User: What surface does this antibody Fv cover on its target, a predicted Fe-Mo cluster-binding protein of the NifX family from Pseudomonadota?

Target: MKVGSLKIGVSSQNFRTVTGHAGKGRRFMVYETYDGSEIQELERLDLPKEMALHEWNGQGEHPLFELDYLITGGCGEGFVRKMGSRGVMVRATAETDPVTAVKALLSNTLPPAAPHEHDHEHHDGHDHH

Starting Fv: VH: QVQLQESGPGLVKPSETLSLTCTVSGFSSPLEFFHWVRQAPGKGLEWLGVIDAQGQTLYNTPFTSRLTISVDTSKNQFSLKLSSVTAADTAVYYCARVQLSDGVHWGQGTLVTVSS VL: EIVLTQSPDFQSVTPKEKVTITCRASQSVNKSLHWYQQKPDQSPKLLIKHASQLVSGIPSRFSGSGSGTDFTLTINSLEAEDAATYYCQQGKNSPLTFGQGTKLEIK

The two are predicted to dock like this:
Amino acid sequence: MKVGSLKIGVSSQNFRTVTGHAGKGRRFMVYETYDGSEIQELERLDLPKEMALHEWNGQGEHPLFELDYLITGGCGEGFVRKMGSRGVMVRATAETDPVTAVKALLSNTLPPAAPHEHDHEHHDGHDHH
Amino acid sequence: QVQLQESGPGLVKPSETLSLTCTVSGFSSPLEFFHWVRQAPGKGLEWLGVIDAQGQTLYNTPFTSRLTISVDTSKNQFSLKLSSVTAADTAVYYCARVQLSDGVHWGQGTLVTVSS
Amino acid sequence: EIVLTQSPDFQSVTPKEKVTITCRASQSVNKSLHWYQQKPDQSPKLLIKHASQLVSGIPSRFSGSGSGTDFTLTINSLEAEDAATYYCQQGKNSPLTFGQGTKLEIK
């Protein structure tokens, strides 16, 4: 059982906002907390292309598997299963500020991912993926 | 003081579903994790899975097709359902609460026997 | 799956003696290794977290050491109440796993 601290990653390809597509992503902000009241930012992950989980060869250790939680704007079910098999809980959210998202996770107020109307607005270009 | 208590039938027939409830003294923090662990008579401890206060679960691989862990925060309860049981599922079942600052608290355990 | 192998499986010891129990992981768990005590007909009780951190309320005769794959639980002056089965548990990878247990018996 995990005791002590939590490590919380945030999918953030620009290192400013929560971004989606976590399985293809290479950049993650990392936070640590011991009691949920203070959050310390740790070294960010800026992974090589071959270390995005979509591209990763599956051999050995991976920095994302050191996390307890990963917050993302969105990801596929295969990503959730792969992370879960290594003990990482994945949360998708509509929150766009990384620190706000981490605090909301810790207070059980993290909003769900925004409904993404896959093909609902068709291909007219006013939604982005 | 008692923080966790397992409850449920002590006898379950083969092929049926084992169903247990763990009642907790309260859900006071989202930094809490609730585990199910079992111990066959005379054997070691086996981790079954975990649920957080938001309902996210992780399951031990052999159990992914048979095991469901759920939480009901309005009742201060989390539960285990294990389908298609056999004699190999006979064990003492423990619920456990992991609090980030306070460590691990265990229920007293409840024996479930799988027998015709 | 990370397999934890404890040694010995069983040990009969005299009070006030030093007891050493080992746990070896099949792959590195860094410091994510915890020790539990289980007395007969009781639930497990956490003694040591993160390889070496003594849990509040646990007697100072208990200590833990190690990192990576090799870990040790030490009881520096055994008391009669320490008769129990001891388990190591890794929290690095799912599934979480326990060692097979070490039973301590008082002579």
């Amino acid at each position: 059982m995990k005791v002590g601290s939590l490590k919380i990653g945030v999918s953030s390809q620009n290192f400013r906002t929560v971004t989606g597509h976590a399985g293809k992503g290479r950049r993650f902000m990392v936070y640590e907390t011991y009691d949920g009241s203070e959050i310390q930012e740790l070294e960010r992950l800026d992974l090589p292309k071959e270390m995005a989980l979509h591209e990763w060869n599956g051999q050995g250790e991976h920095p994302l598997f050191e996390l307890d939680y990963l917050i993302t704007g969105g990801c596929g079910e295969g990503f959730v299963r792969k992370m879960g098999s290594r003990g990482v809980m994945v949360r998708a959210t509509a929150e766009t500020d990384p620190v706000t998202a981490v605090k909301a996770l810790l207070s059980n107020t993290l909003p769900p991912a925004a409904p993404h109307e896959h093909d609902h607005e068709h291909h007219d270009g006013h939604d982005h993926h | 003081q008692v923080q966790l208590q397992e409850s449920g039938p002590g006898l379950v027939k083969p092929s049926e579903t084992l169903s247990l409830t763990c009642t907790v003294s309260g859900f006071s923090s989202p930094l809490e994790f609730f585990h199910w662990v079992r111990q066959a008579p005379g054997k070691g401890l086996e981790w079954l899975g975990v649920i957080d206060a938001q309902g996210q679960t992780l399951y031990n691989t052999p159990f992914t097709s048979r095991l469901t862990i759920s939480v009901d925060t309005s009742k201060n309860q989390f539960s285990l359902k294990l389908s298609s049981v056999t004699a190999a599922d006979t064990a003492v079942y423990y619920c456990a609460r992991v609090q980030l600052s306070d460590g691990v608290h265990w229920g007293q355990g409840t024996l479930v026997t799988v027998s015709s | 799956e990370i397999v934890l192998t404890q040694s010995p499986d069983f040990q009969s010891v005299t009070p006030k003696e030093k007891v050493t129990i080992t746990c070896r992981a099949s792959q590195s768990v860094n410091k994510s290794l915890h020790w539990y005590q289980q007395k007969p007909d009781q639930s497990p009780k956490l003694l040591i977290k993160h390889a070496s951190q003594l849990v509040s309320g646990i007697p100072s005769r208990f200590s833990g050491s190690g990192s990576g794959t090799d870990f040790t639980l030490t009881i520096n002056s055994l008391e009669a109440e320490d008769a129990a089965t001891y388990y190591c548990q890794q929290g690095k990878n799912s599934p979480l796993t326990f060692g097979q247990g070490t039973k301590l018996e008082i002579k």

Reply: It covers the target's N-terminal tail, a strand surface bearing Leu6, Tyr69, Met89 and Arg91, and a helix end around Leu106. Numbering runs sequentially along each chain rather than following an antibody scheme. Every structure and effect on binding here is a computed prediction, not a measurement.

User: What does heavy-chain D52F do?

Reply: Asp52 in CDR-H2 hydrogen-bonds to target Tyr69. The replacement is predicted to diminish binding greatly. No reliable complex emerges, plausibly because phenylalanine adds bulk and cannot make that bond.

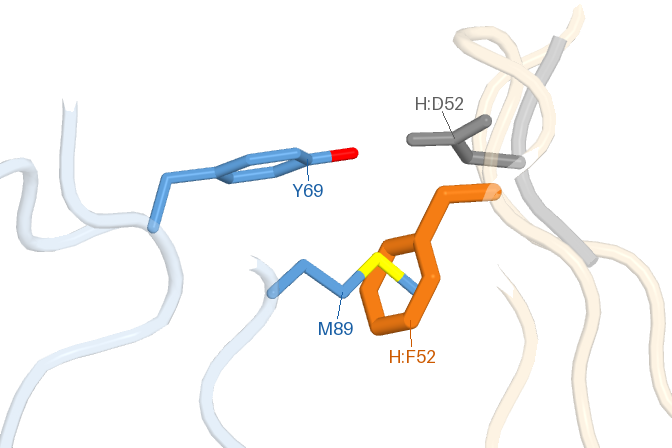
Heavy-chain D52F is overlaid on the earlier pose, with the old side chain gray, the new one orange, and target Tyr69 and Met89 blue. These views use one predicted model apiece and draw its polar contacts as dashes; the text follows the consensus of the predictions, so the two can differ.

User: And heavy-chain A96W with light-chain L96W?

Reply: The alanine grazes target Met1, while the leucine rests against it. Predicted binding is far weaker, with no dependable placement. Two large rings may crowd Met1, though neither can be blamed individually.

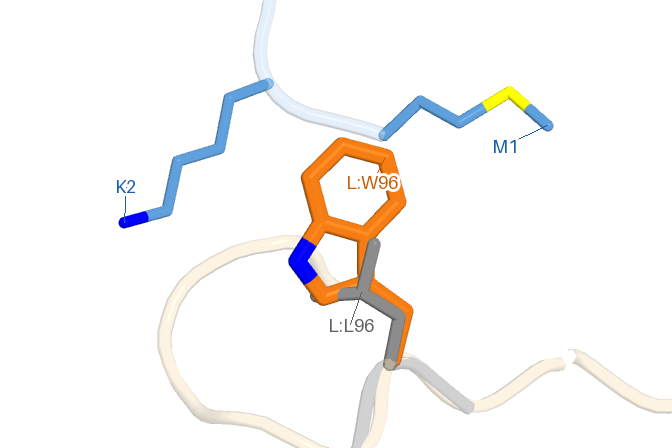
Light-chain L96W is overlaid on the earlier pose beside target Met1 and Lys2.

User: What about heavy-chain L58Q plus V98Y?

Reply: Leu58 in CDR-H2 contacts target Gly84, Gly87 and Met89, and Val98 in CDR-H3 meets Met1 and Val3. Together the replacements are predicted to diminish binding sharply. The geometry is uncertain, so lost nonpolar contact and crowding are both possible causes.

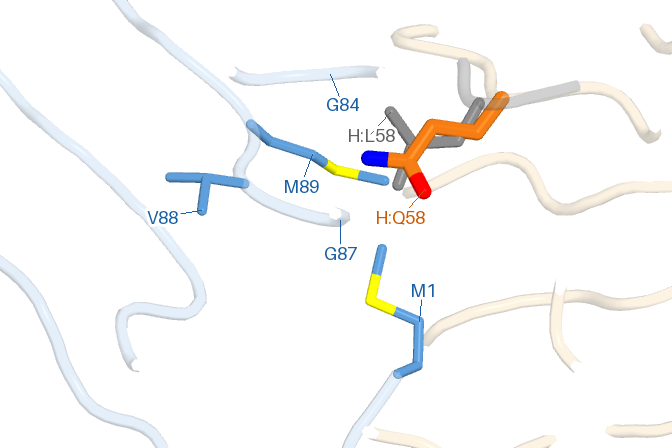
Heavy-chain L58Q appears with target Gly84, Gly87 and Met89.

User: How does heavy-chain L100W fare?

Reply: Leu100 in CDR-H3 lies against target Gly4, Ser5, Leu6 and Tyr34. Predicted binding is weaker. Trp100 reaches Thr33 through Gly36 and Leu106, and forms a backbone hydrogen bond with Gly4, but heavy-chain Pro30 loses Leu106. The ring may disturb the fit despite its wider reach.

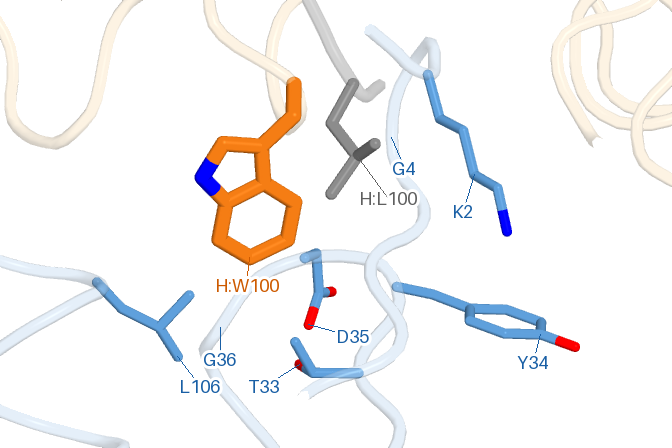
Heavy-chain L100W is shown among target Gly4, Tyr34, Gly36 and Leu106.

User: And heavy-chain Q56F?

Reply: Gln56 in CDR-H2 touches target Met89 and Arg91 and hydrogen-bonds to the Val90 backbone. This mutant has weaker predicted binding. Phenylalanine keeps only Arg91, suggesting that the lost bond and Met89 contact matter.

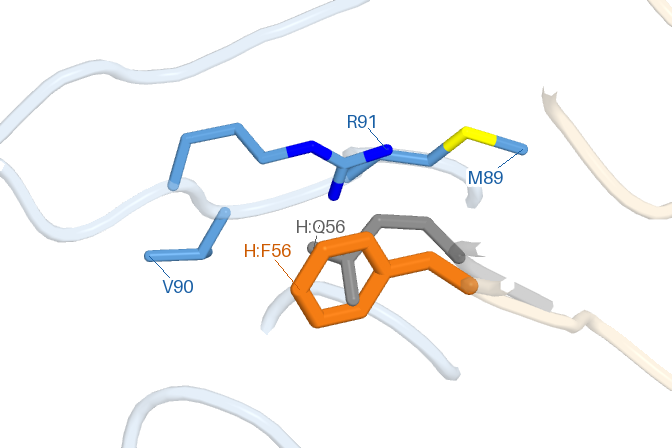
Heavy-chain Q56F faces target Met89, Val90 and Arg91.

User: What happens with heavy-chain F34L?

Reply: Phe34 in CDR-H1 has no consistent target contact. Predicted binding is essentially unchanged, probably because leucine also stays out of the interface. The starting design remains the current lead.

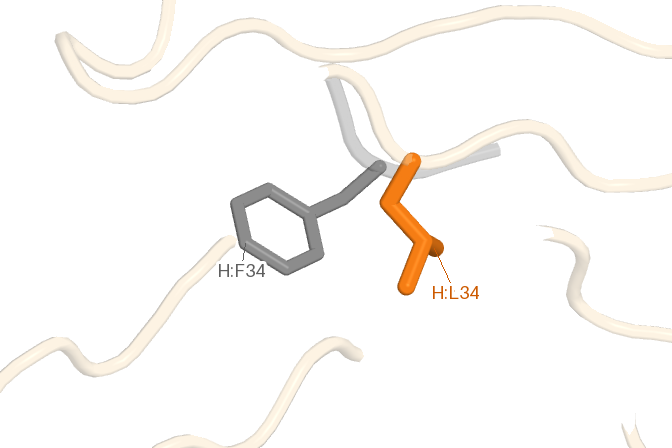
Heavy-chain F34L has no target residue close enough to draw.

User: And light-chain L96V?

Reply: Leu96 in CDR-L3 borders target Met1. Predicted binding stays about level, and the replacement is not kept. Valine still touches Met1, which may suffice, although light-chain His34 loses its Met1 hydrogen bond and heavy-chain Pro30 loses Leu106.

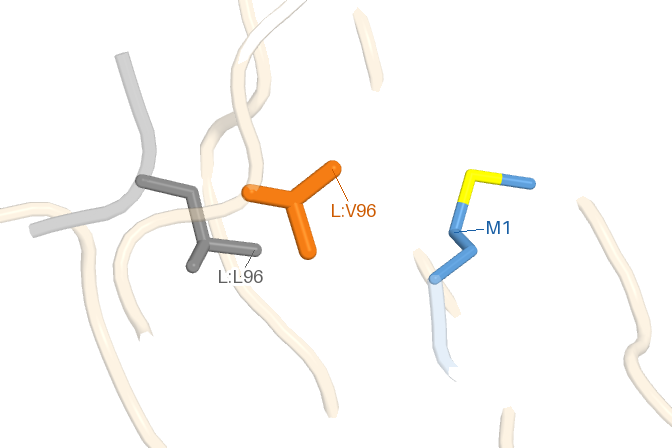
Light-chain L96V sits beside target Met1.

User: What about heavy-chain H35F?

Reply: His35 in CDR-H1 also contacts target Met1. Predicted binding becomes much weaker, and the complex is poorly defined. The site may need histidine's smaller ring or its polar nitrogens.

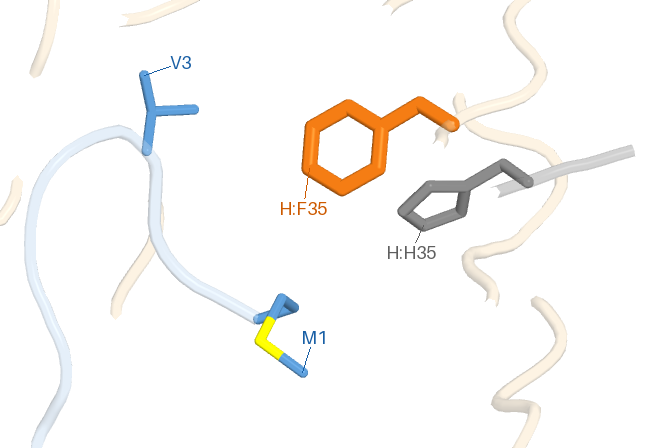
Heavy-chain H35F appears with target Met1 and Val3.

User: How about heavy-chain F33Y?

Reply: Phe33 in CDR-H1 presses against target Leu6 and Tyr69. Adding one hydroxyl is predicted to diminish binding severely. No trustworthy arrangement results; perhaps this hydrophobic patch offers the hydroxyl neither room nor a partner.

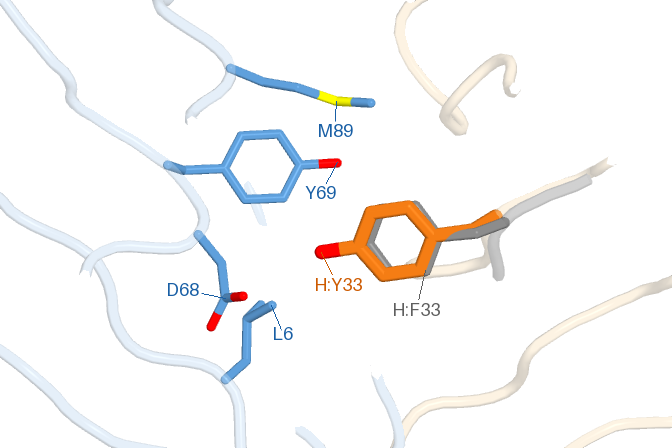
Heavy-chain F33Y is shown near target Leu6, Asp68, Tyr69 and Met89.

User: And heavy-chain V98I?

Reply: Val98 touches target Met1 and Val3. Predicted binding is far weaker, without a convincing docked structure. Isoleucine is just one carbon larger, so space beside the tail is probably tight.

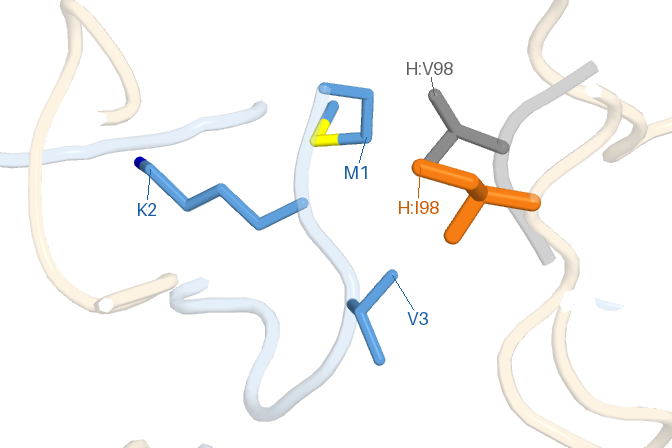
Heavy-chain V98I lies by target Met1, Lys2 and Val3.

User: What does heavy-chain L58V do?

Reply: Leu58 spans target Gly84, Gly87 and Met89. Shortening it is predicted to boost binding, and this mutant becomes the current lead. Valine keeps Gly87 and Met89, while heavy-chain Pro30 loses Leu106. A compact side chain may fit better, though the contacts alone don't explain the gain.

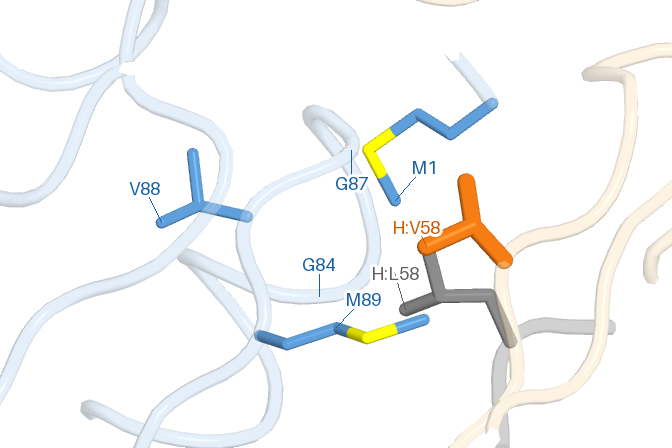
Heavy-chain L58V appears with target Gly84, Gly87 and Met89.

User: What about heavy-chain L31F with Q56D?

Reply: In the current lead, Leu31 in CDR-H1 touches target Leu106, and Gln56 engages Met89, Val90 and Arg91. The pair is predicted to diminish binding greatly, leaving the placement unresolved. Phenylalanine may be too bulky or aspartate too short.

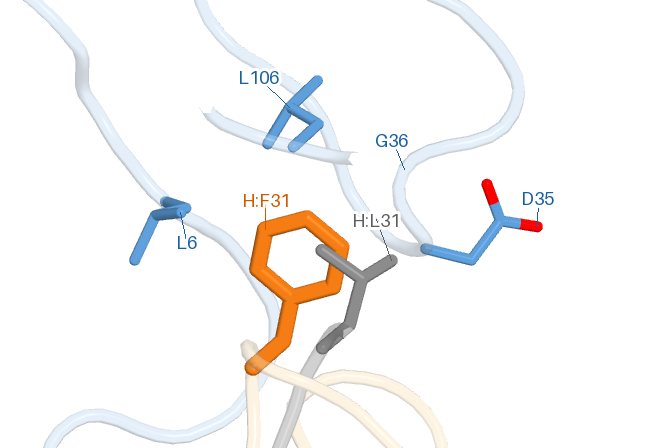
Heavy-chain L31F is shown near target Leu6, Asp35, Gly36 and Leu106.

User: And heavy-chain Q56E?

Reply: Gln56 bonds to the target's Val90 backbone, between Met89 and Arg91. With glutamate, predicted binding is weaker. Only the Met89 contact survives, and no salt bridge to Arg91 appears. Like phenylalanine, glutamate lacks the amide's hydrogen-bond donor, a likely shared cause.

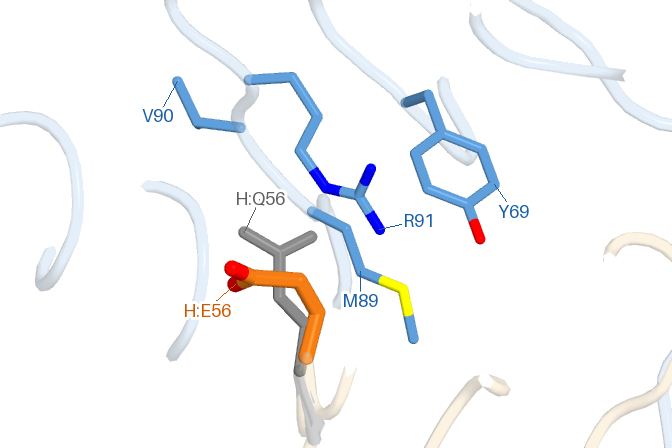
Heavy-chain Q56E faces target Tyr69, Met89, Val90 and Arg91.

User: How do heavy-chain T57K and V58Y fare together?

Reply: Thr57 only brushes target Met89, while Val58 sits against Gly87 and Met89. Predicted binding is much weaker, with no credible arrangement. Tyrosine could overfill the site, but lysine's effect cannot be separated.

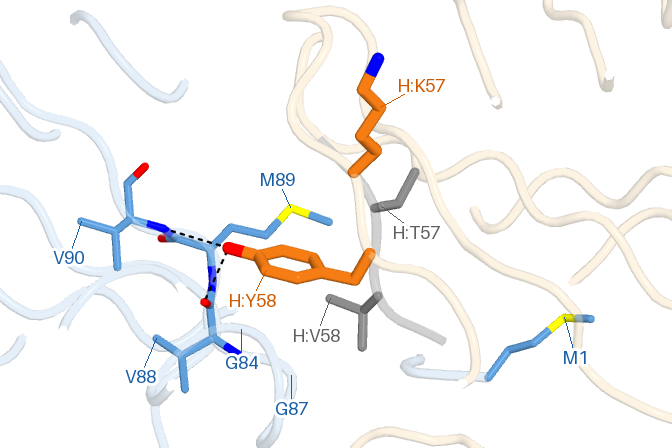
Heavy-chain T57K and V58Y appear near target Gly87, Met89 and Val90.

User: What about light-chain Q53E?

Reply: Gln53 in CDR-L2 makes no persistent target contact. Predicted binding is stronger, so Q53E joins heavy-chain L58V in the current lead. Glutamate makes no lasting contact either, but the light-chain Gly91 backbone gains a hydrogen bond to target Lys2, and heavy-chain Gln54 loses its packing against Asn108. The benefit is presumably indirect, perhaps electrostatic.

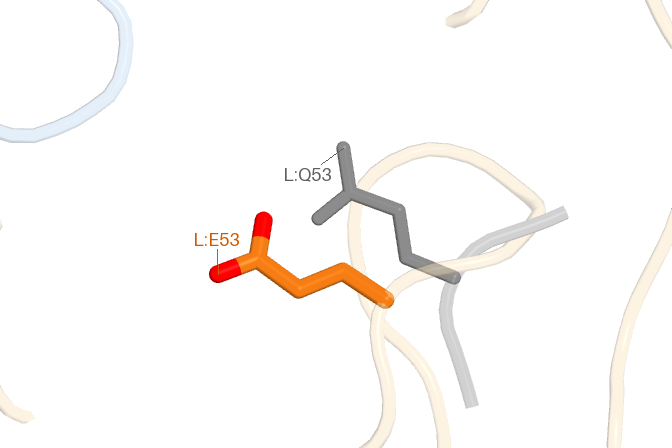
Light-chain Q53E is shown with no target residue in drawing range.

User: And heavy-chain L100G?

Reply: Leu100 now contacts target Gly4, Leu6 and Asp35. Removing its side chain is predicted to diminish binding steeply. Glycine makes only a backbone hydrogen bond with Gly4, and contacts shift elsewhere, with heavy-chain Val58 losing Met89. Given the tryptophan result, a medium-sized hydrophobic group seems to suit this spot.

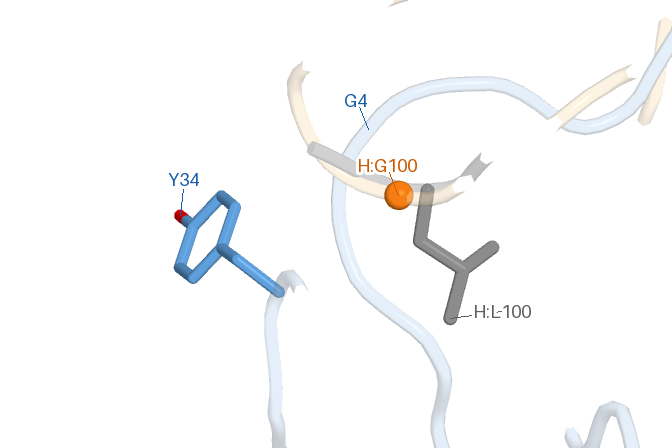
Heavy-chain L100G appears by target Gly4 and Tyr34, with the old binder overlaid on the new pose.

User: What happens with heavy-chain A53N plus Q54N?

Reply: In CDR-H2, Ala53 skims target Asn108, while Gln54 hydrogen-bonds to it and touches Arg91. The pair is predicted to boost binding and enters the current lead. Asn53 still only grazes Asn108, and Asn54 keeps the bond but leaves Arg91. A shorter amide at 54 might bond with less strain, though neither replacement can take sole credit.

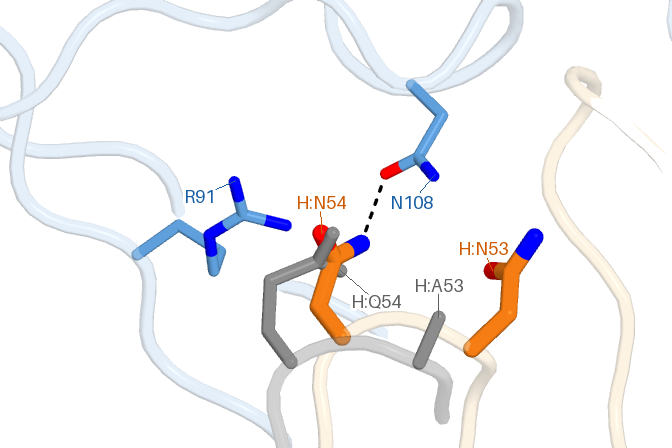
Heavy-chain A53N and Q54N sit near target Arg91 and Asn108.

User: Which design comes out best?

Reply: It carries heavy-chain A53N, Q54N and L58V with light-chain Q53E, and its predicted binding is far stronger than the starting design's.

Final Fv: VH: QVQLQESGPGLVKPSETLSLTCTVSGFSSPLEFFHWVRQAPGKGLEWLGVIDNNGQTVYNTPFTSRLTISVDTSKNQFSLKLSSVTAADTAVYYCARVQLSDGVHWGQGTLVTVSS VL: EIVLTQSPDFQSVTPKEKVTITCRASQSVNKSLHWYQQKPDQSPKLLIKHASELVSGIPSRFSGSGSGTDFTLTINSLEAEDAATYYCQQGKNSPLTFGQGTKLEIK

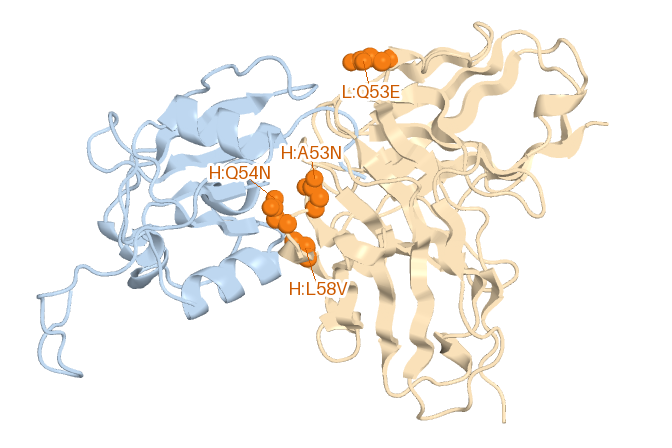
The whole final complex shows the target in pale blue, the binder in pale orange and the changed side chains as orange spheres.

User: What does this target want from a binder?

Reply: The predictions favor a snug pocket for target Met1, lined by heavy-chain His35, Val98, Val104 and Trp106 and light-chain Gln89 and Leu96, the last of which tolerates valine. Against target Leu6, they favor phenylalanine at heavy-chain 33 and leucine at 100, with a compact valine at 58 beside Met89.

The favored polar anchors are heavy-chain Asp52 for target Tyr69, Gln56 for the Val90 backbone and Asn54, introduced with Asn53, for Asn108. Light-chain Glu53 appears to help without direct contact. The predictions argue against adding bulk around Met1, putting a hydroxyl on heavy-chain Phe33, drastically resizing heavy-chain Leu100, or giving up the hydrogen bonds to Tyr69 and Val90.